# Designing a minibinder against a cupin domain protein

The target was a cupin domain-containing protein from Actinomycetota, possibly a single domain of a larger chain. The site considered here comprised a short helical stretch, nearby strands and the loops around them.

Target sequence: MHAAVAETTYRPGVHPAATLRAHDDAVVGDRRESVMAGMDKRSLDEPDESRRPDKTVLDVVSLPGATVGRIRLQPGWRWSECIKPIAGTASCQTPHLGYVIAGRLHLRDDSGAELDIGPGDAYQVAPGHDAWVVGEEQFVALEFDSKTAETYATG

Starting 90-residue minibinder: MSIEELARKWAELFRRYLDMMRSKGKVEEALEQAEDFIDFIAYIVKGGGLKDEYEVYEALSPEEKEEFRRRLRRLLREKAEEYRRELAAQ

Backbone model:
């Protein structure tokens, strides 16, 4: 158990307060006590947010040190077709850090480099890429919003 | 920038979503999801479409974020109603 580390970095409610307030205040007002104890869990089967853009389900939970998402993409999903018309950028500018549970995804960055990721792969992708689901299997991955520069800048 | 200005900028992405879904023959589904779009829009804004606006949102206090979400939800309803009227006029 890492009690010393947990005590020095614990700051509940500072960063995700607005996101957490909408869902937490109605149902789980006493959950903050377990966070203050240095251990917390959240279930992606009971997400704080669920986002359903075209061919996508993104379930999101917030923990004190990170946001965790589970992304599910249907066959035929492609960022440049499903997201680009809304986003207004030529390519995806979101960095990704994740782990593939099922299915396969192909990535192409703005320089033309390509990567294929599949079950069991951990992956990191810099801003400036397109991506698409390969084959007829749903792509399922966990993504960790560690935006470490933002977290370290505030913490 | 004010909370109202921020919410209006985020709400403009909803019209792009509706136009895209209309081109795919799914505009009715998209209009039914107007209030649910608030959860999706943060993903789009964070991904670079309105990155500077996302940073402003992140710096808001909890109370300000709650007000922002209320204003955004109202604006999304209004845009859906406006879009429906435009469709009916065609």
């Amino acid at each position: 158990m890492h009690a010393a580390v947990a005590e020095t970095t614990y700051r509940p409610g500072v960063h995700p307060a607005a996101t957490l307030r909408a869902h937490d205040d109605a149902v789980v007002g006493d959950r903050r006590e377990s966070v203050m104890a240095g251990m917390d869990k959240r279930s992606l089967d009971e997400p704080d947010e669920s986002r359903r853009p075209d061919k996508t389900v993104l379930d999101v939970v917030s923990l004190p040190g990170a946001t965790v998402g589970r992304i599910r993409l249907q066959p035929g999903w492609r960022w440049s077709e499903c997201i680009k018309p809304i986003a207004g950028t030529a390519s995806c500018q979101t960095p990704h850090l994740g782990y593939v549970i099922a299915g396969r995804l192909h990535l192409r960055d703005d320089s033309g480099a390509e990567l294929d990721i599949g079950p069991g792969d951990a992956y990191q992708v810099a801003p400036g890429h397109d991506a698409w689901v390969v084959g007829e299997e749903q792509f399922v991955a966990l993504e960790f919003d560690s935006k470490t520069a933002e977290t370290y800048a505030t913490g | 920038m004010s909370i109202e200005e921020l919410a209006r900028k985020w709400a403009e992405l909803f019209r792009r979503y509706l136009d895209m879904m209309r081109s795919k023959g799914k505009v009715e589904e998209a209009l039914e999801q107007a209030e649910d779009f608030i959860d999706f829009i943060a993903y789009i804004v964070k991904g670079g479409g309105l990155k500077d606006e996302y940073e402003v949102y992140e710096a808001l206090s909890p109370e300000e974020k709650e007000e922002f979400r209320r204003r955004l939800r109202r604006l999304l309803r209004e845009k859906a109603e406006e879009y429906r009227r435009e469709l009916a006029a065609q």

Nothing was measured at the bench: all structures and outcomes were computed. Each step applied mutations to the current lead, meaning the best binder design up to that point.

## Step 1: M21E + A42F

Binder Met21 in helix 1 and Ala42 in helix 2 had no assignable partners, because the starting design could not be placed reliably on the target. With M21E + A42F, predicted binding was essentially unaffected. The added charge and aromatic ring left the placement uncertain, and neither was kept.

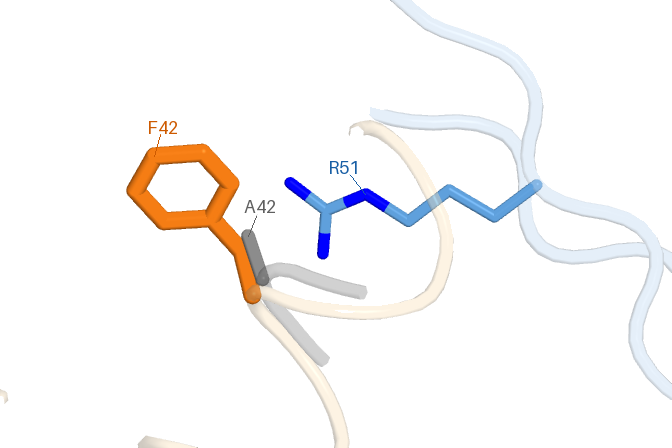
A42F near target Arg51, with the old side chain in gray, the new one in orange and target residues in blue. Dashes in these pictures mark polar contacts in a single prediction; the description keeps to bonds found in a majority of the models.

## Step 2: M20N + Q33I

Binder Met20 in helix 1 became polar and Gln33 in helix 2 hydrophobic; neither had known contacts. The variant was predicted to bind more weakly than the current lead. It had no dependable pose to explain the loss.

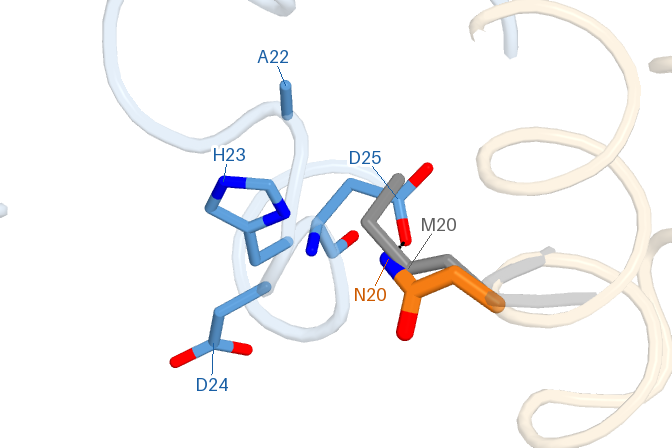
M20N near target Ala22, His23, Asp24 and Asp25, with the old binder overlaid on the new pose.

## Step 3: F40W

Binder Phe40 in helix 2, with no established partner, received a larger aromatic ring. The prediction showed no real change from the current lead. Trp40 could not be located against the target either, and was not kept.

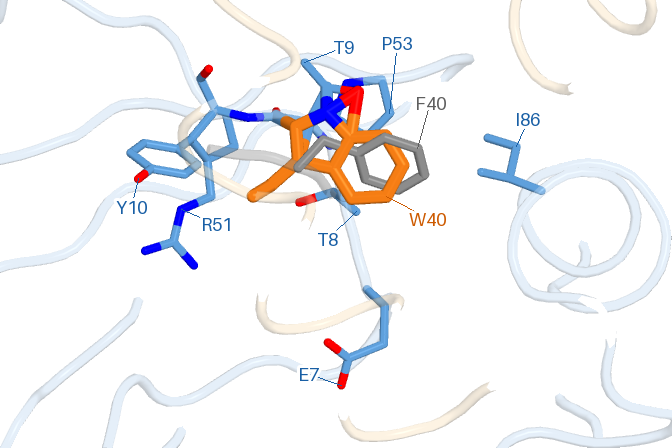
F40W near target Glu7, Tyr10, Arg51, Pro53 and Ile86, with the old binder overlaid on the new pose.

## Step 4: R16V + G47T

Binder Arg16 in helix 1 and Gly47 in helix 2, both without defined contacts, became β-branched residues. What followed was impaired binding in the model. The pose stayed unresolved, though the modest helix propensity of valine and threonine may have mattered.

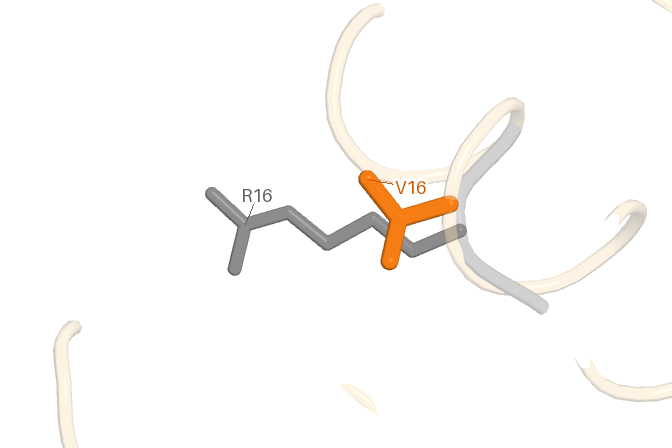
R16V, with the old binder overlaid on the new pose and no target residue close enough to draw.

## Step 5: R16Y + K65V

Binder Arg16 and Lys65, the latter in helix 4, were positive residues with unknown partners. Introducing R16Y + K65V decreased predicted affinity. No trustworthy contacts emerged to show why.

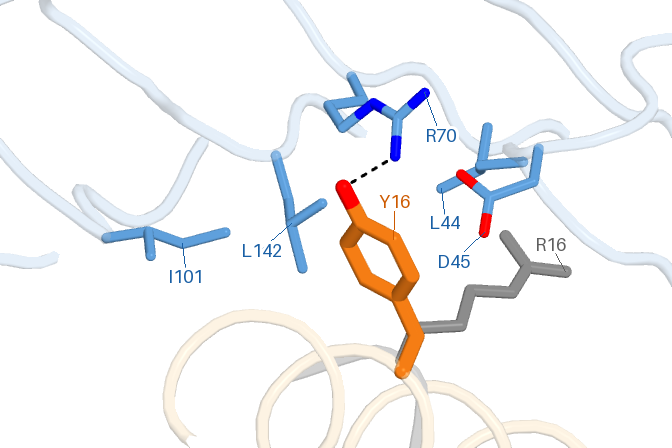
R16Y near target Leu44, Asp45, Arg70, Ile101 and Leu142, with the old binder overlaid on the new pose.

## Step 6: Y17R + E66Q

Binder Tyr17 in helix 1 and Glu66 in helix 4 had no assigned contacts, and replacing them raised the net charge. Predicted binding suffered. The docking remained ambiguous, as did the cause.

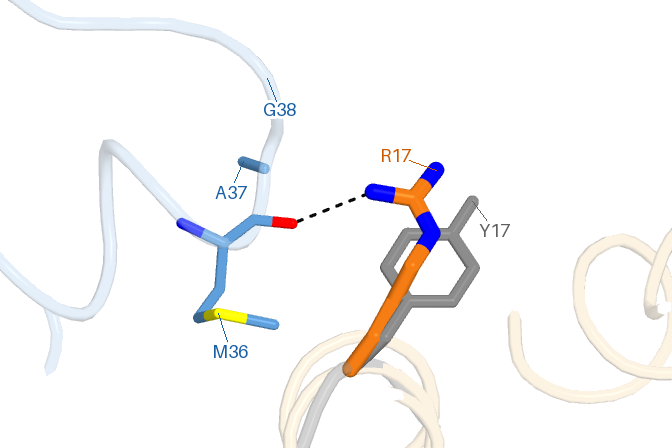
Y17R near target Met36, Ala37 and Gly38, with the old binder overlaid on the new pose.

## Step 7: D39E + K46E

In binder helix 2, Asp39 was lengthened and the charge of Lys46 reversed; neither had a known partner. This variant was a weaker predicted binder than the current lead. It offered no reliable interface to interpret.

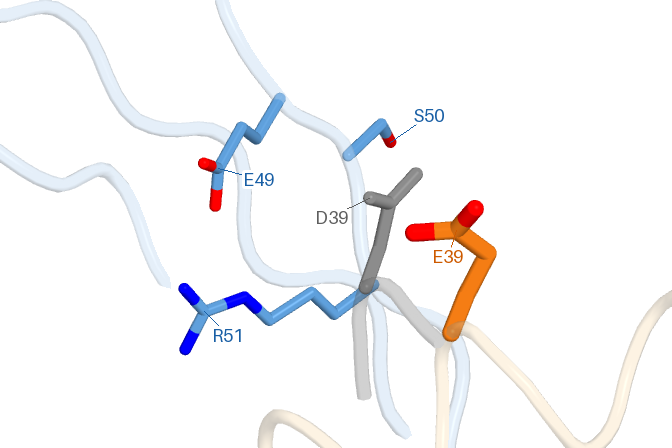
D39E near target Glu49, Ser50 and Arg51.

## Step 8: R69K

Binder Arg69 in helix 4, its contacts undefined, was exchanged for another basic residue. Computed binding was about level with the current lead. The pose was still unsettled, and the starting design remained the lead.

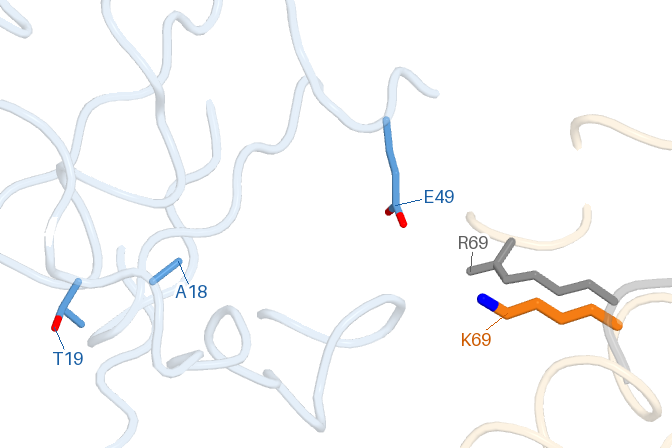
R69K near target Ala18, Thr19 and Glu49.

## Step 9: K24P

Binder Lys24, late in helix 1 and without an identified partner, became proline. The predicted result was impaired binding. No contacts could be assigned, but proline lacks a backbone amide hydrogen and may have disturbed the helix.

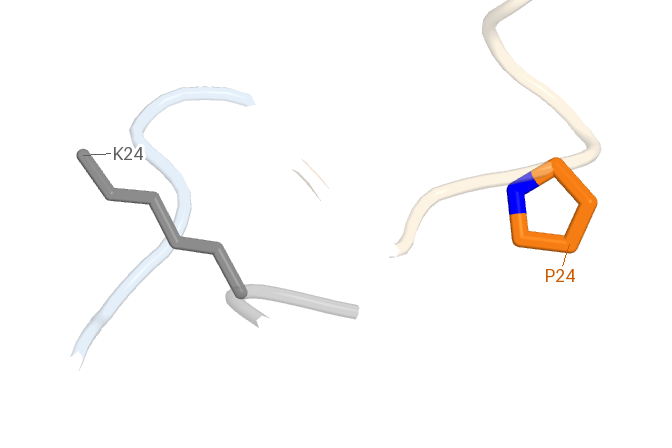
K24P, with the old binder overlaid on the new pose and no target residue close enough to draw.

## Step 10: D39Q + G49D

Binder Asp39 in helix 2 and Gly49 in the following loop had no defined contacts. Introducing D39Q + G49D increased predicted affinity, and the variant became the current lead.

A definite pose appeared. The backbone of binder Gln39 hydrogen-bonded to target Arg51, while binder Asp49 made a backbone-to-backbone hydrogen bond with target Ala87 and rested against Gly88 beside it. Removing a negative charge near target Glu49 may have helped, as may stiffening the loop by replacing glycine, but the two effects were not separated.

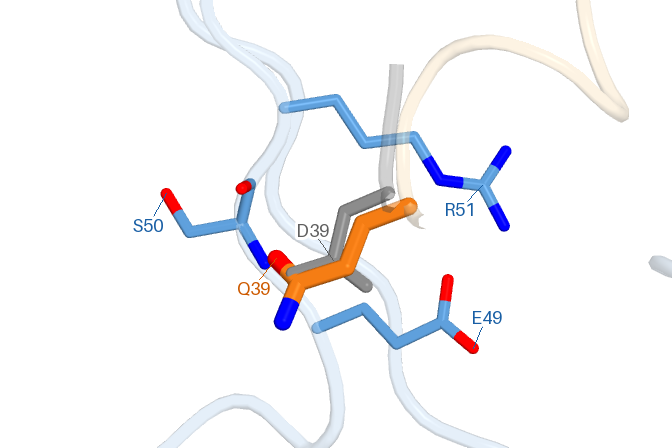
D39Q near target Glu49, Ser50 and Arg51.

## Step 11: R16K + K26F

Binder Arg16 lay against target Ile86 and hydrogen-bonded to its backbone, while binder Lys26 in helix 2 formed a salt bridge with target Asp54. With R16K + K26F, predicted binding suffered badly.

The binder no longer docked reliably. Phenylalanine could not supply the salt bridge, and lysine lacked arginine's reach and broad hydrogen-bonding group, so either mutation could have been responsible.

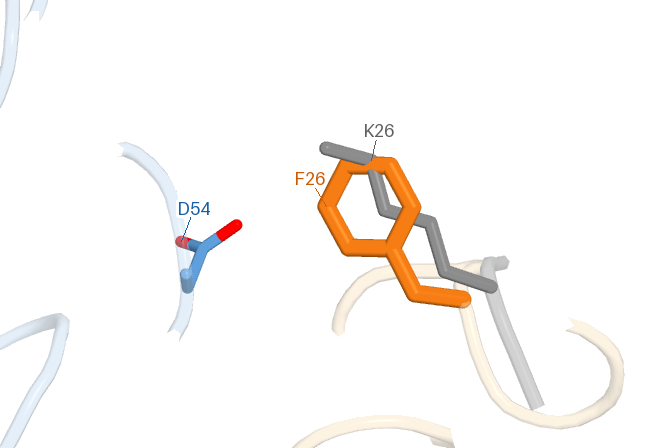
K26F near target Asp54, with the variant overlaid on the earlier design's pose.

## Step 12: M20I

Binder Met20 nestled against target Cys82, Pro85 and Ile86. The M20I variant was predicted to bind far more weakly than the current lead, and its placement became uncertain. Hydrophobicity alone was apparently insufficient: flexible methionine probably fitted this patch in a way that shorter, branched isoleucine could not.

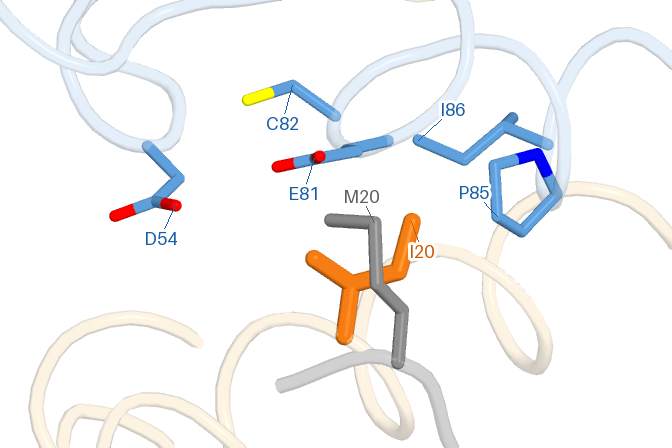
M20I near target Asp54, Glu81, Cys82, Pro85 and Ile86.

## Step 13: A42P + Y43S

In binder helix 2, Ala42 made no consistent target contact and Tyr43 leaned on target Leu58. The prediction for A42P + Y43S was an improvement on the current lead, and both mutations were carried forward.

The pose shifted. Binder Pro42 grazed target Glu7, and binder Ser43 hydrogen-bonded to target Glu7 and Arg51 and, through its backbone, to target His2. The small hydroxyl side chain may have suited these charged neighbours, and proline may have reshaped the helix, but neither was tested alone.

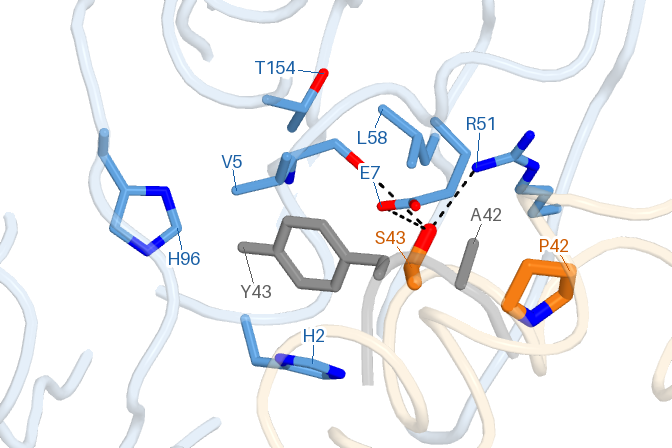
A42P + Y43S near target His2, Val5, Glu7, Arg51 and Leu58.

## Step 14: L13F + S43V

Binder Leu13 in helix 1, which brushed target Ile86, was enlarged, and binder Ser43, bonded to target His2, Glu7 and Arg51, became valine. What followed was a severe predicted impairment.

No clear pose survived. Losing the hydroxyl or crowding target Ile86 with phenylalanine could each have accounted for this.

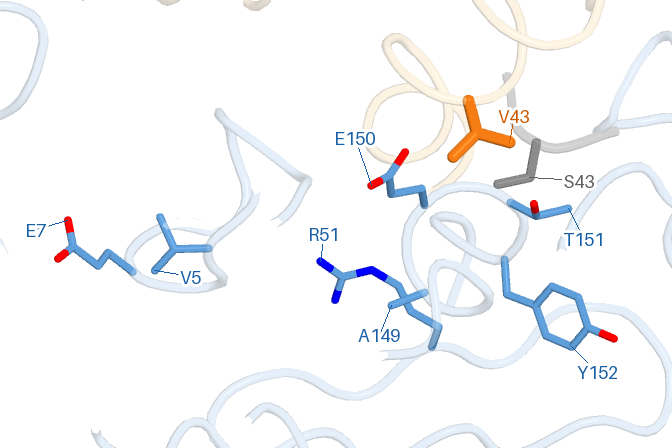
S43V near target Val5, Glu7, Arg51 and Ala149 through Tyr152.

## Step 15: F40W

Binder Phe40 now lay against target Arg51, Arg52 and Pro53. Introducing F40W greatly increased predicted affinity, making this variant the current lead.

Trp40 retained contact with target Arg51 and Pro53 and reached target Ile86. Binder Asp36 took up the packing against target Arg52, while binder Ser43 lost its hydrogen bond to target Arg51. The larger ring probably helped by bridging the strand and helical sides of the site. The same mutation had made little difference in step 3, which suggested that it depended on the pose established by the intervening mutations.

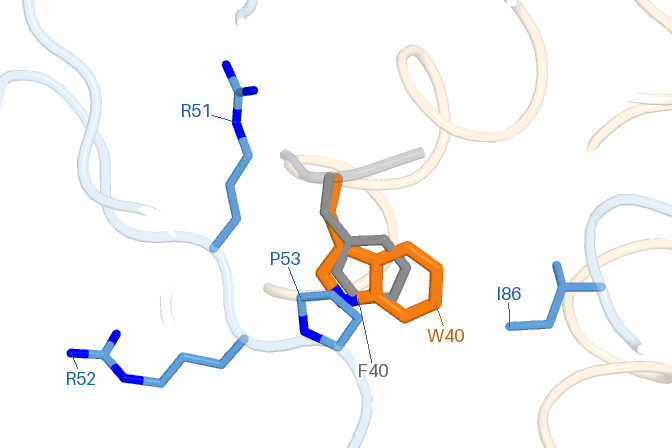
F40W near target Arg51, Arg52, Pro53 and Ile86.

## Step 16: K24M + G47H

Binder Lys24 formed a salt bridge with target Asp54 and hydrogen-bonded to the backbone of target Glu81. Binder Gly47 skimmed target Thr89, Gln93 and Thr94. With K24M + G47H, modelled binding suffered heavily.

The variant had no credible placement. Methionine could replace neither polar interaction, and histidine may have been too bulky where glycine had sat; their shares of the loss were unknown.

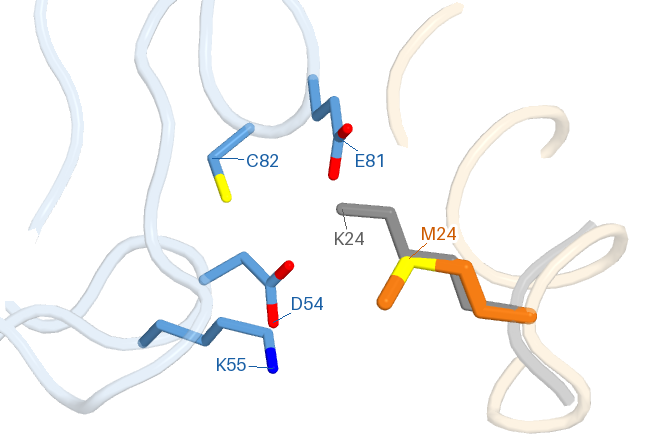
K24M near target Asp54, Lys55, Glu81 and Cys82, with the variant overlaid on the earlier design's pose.

## Step 17: W40F + D49R

Binder Trp40 spanned target Arg51, Pro53 and Ile86, and binder Asp49 met target Ala87 and Gly88. The W40F + D49R variant was a far weaker predicted binder than the current lead and lacked a reliable pose.

Restoring phenylalanine presumably surrendered the gain of step 15. However, the variant differed from the well-placed lead of step 13 only by D49R, which implicated arginine in the lost pose. Its bulk or opposite charge may have unsettled the loop.

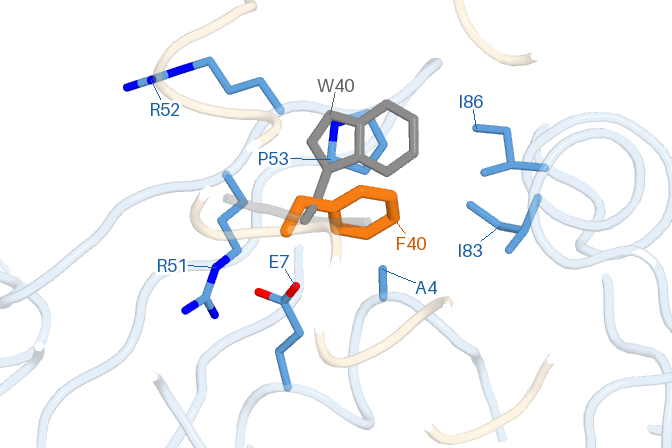
W40F near target Arg51, Arg52, Pro53, Ile83 and Ile86.

## The final design and what the target favored

The best design came from step 15 and carried D39Q + F40W + A42P + Y43S + G49D. It was predicted to bind far better than the start, with a confidently modelled interface.

Final sequence: MSIEELARKWAELFRRYLDMMRSKGKVEEALEQAEDFIQWIPSIVKGGDLKDEYEVYEALSPEEKEEFRRRLRRLLREKAEEYRRELAAQ

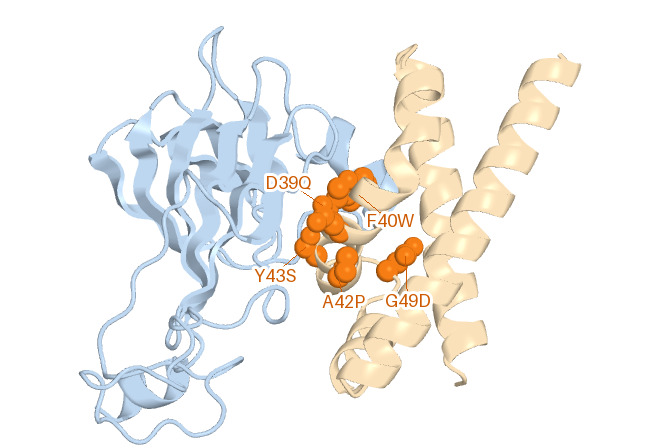
The final complex, with the target in pale blue, the binder in pale orange and side chains that differ from the start as orange spheres.

The predictions favored a hydrophobic cluster around target Ile86, formed by binder Arg16, Tyr17, Met20, Trp40 and Ile44. Single mutations gave the clearest preferences: flexible methionine over isoleucine at binder position 20 and, once the pose was established, tryptophan over phenylalanine at 40.

Around that cluster, the favored design placed binder Lys24 and Lys26 against target Asp54, and bonded binder Arg16, Asp36 and Asp49 to the target backbone at Ile86, Arg52 and Ala87, respectively. Binder Gln39, Pro42 and Ser43 arrived in beneficial pairs but were not among the main final contacts, so their roles may have been indirect.

The predictions argued against proline at binder position 24 and arginine at 49. On the weaker evidence of paired mutations, they also favored keeping arginine at 16, positive charges at 24 and 26 and a small polar residue at 43, and avoiding extra bulk at 13 and 47.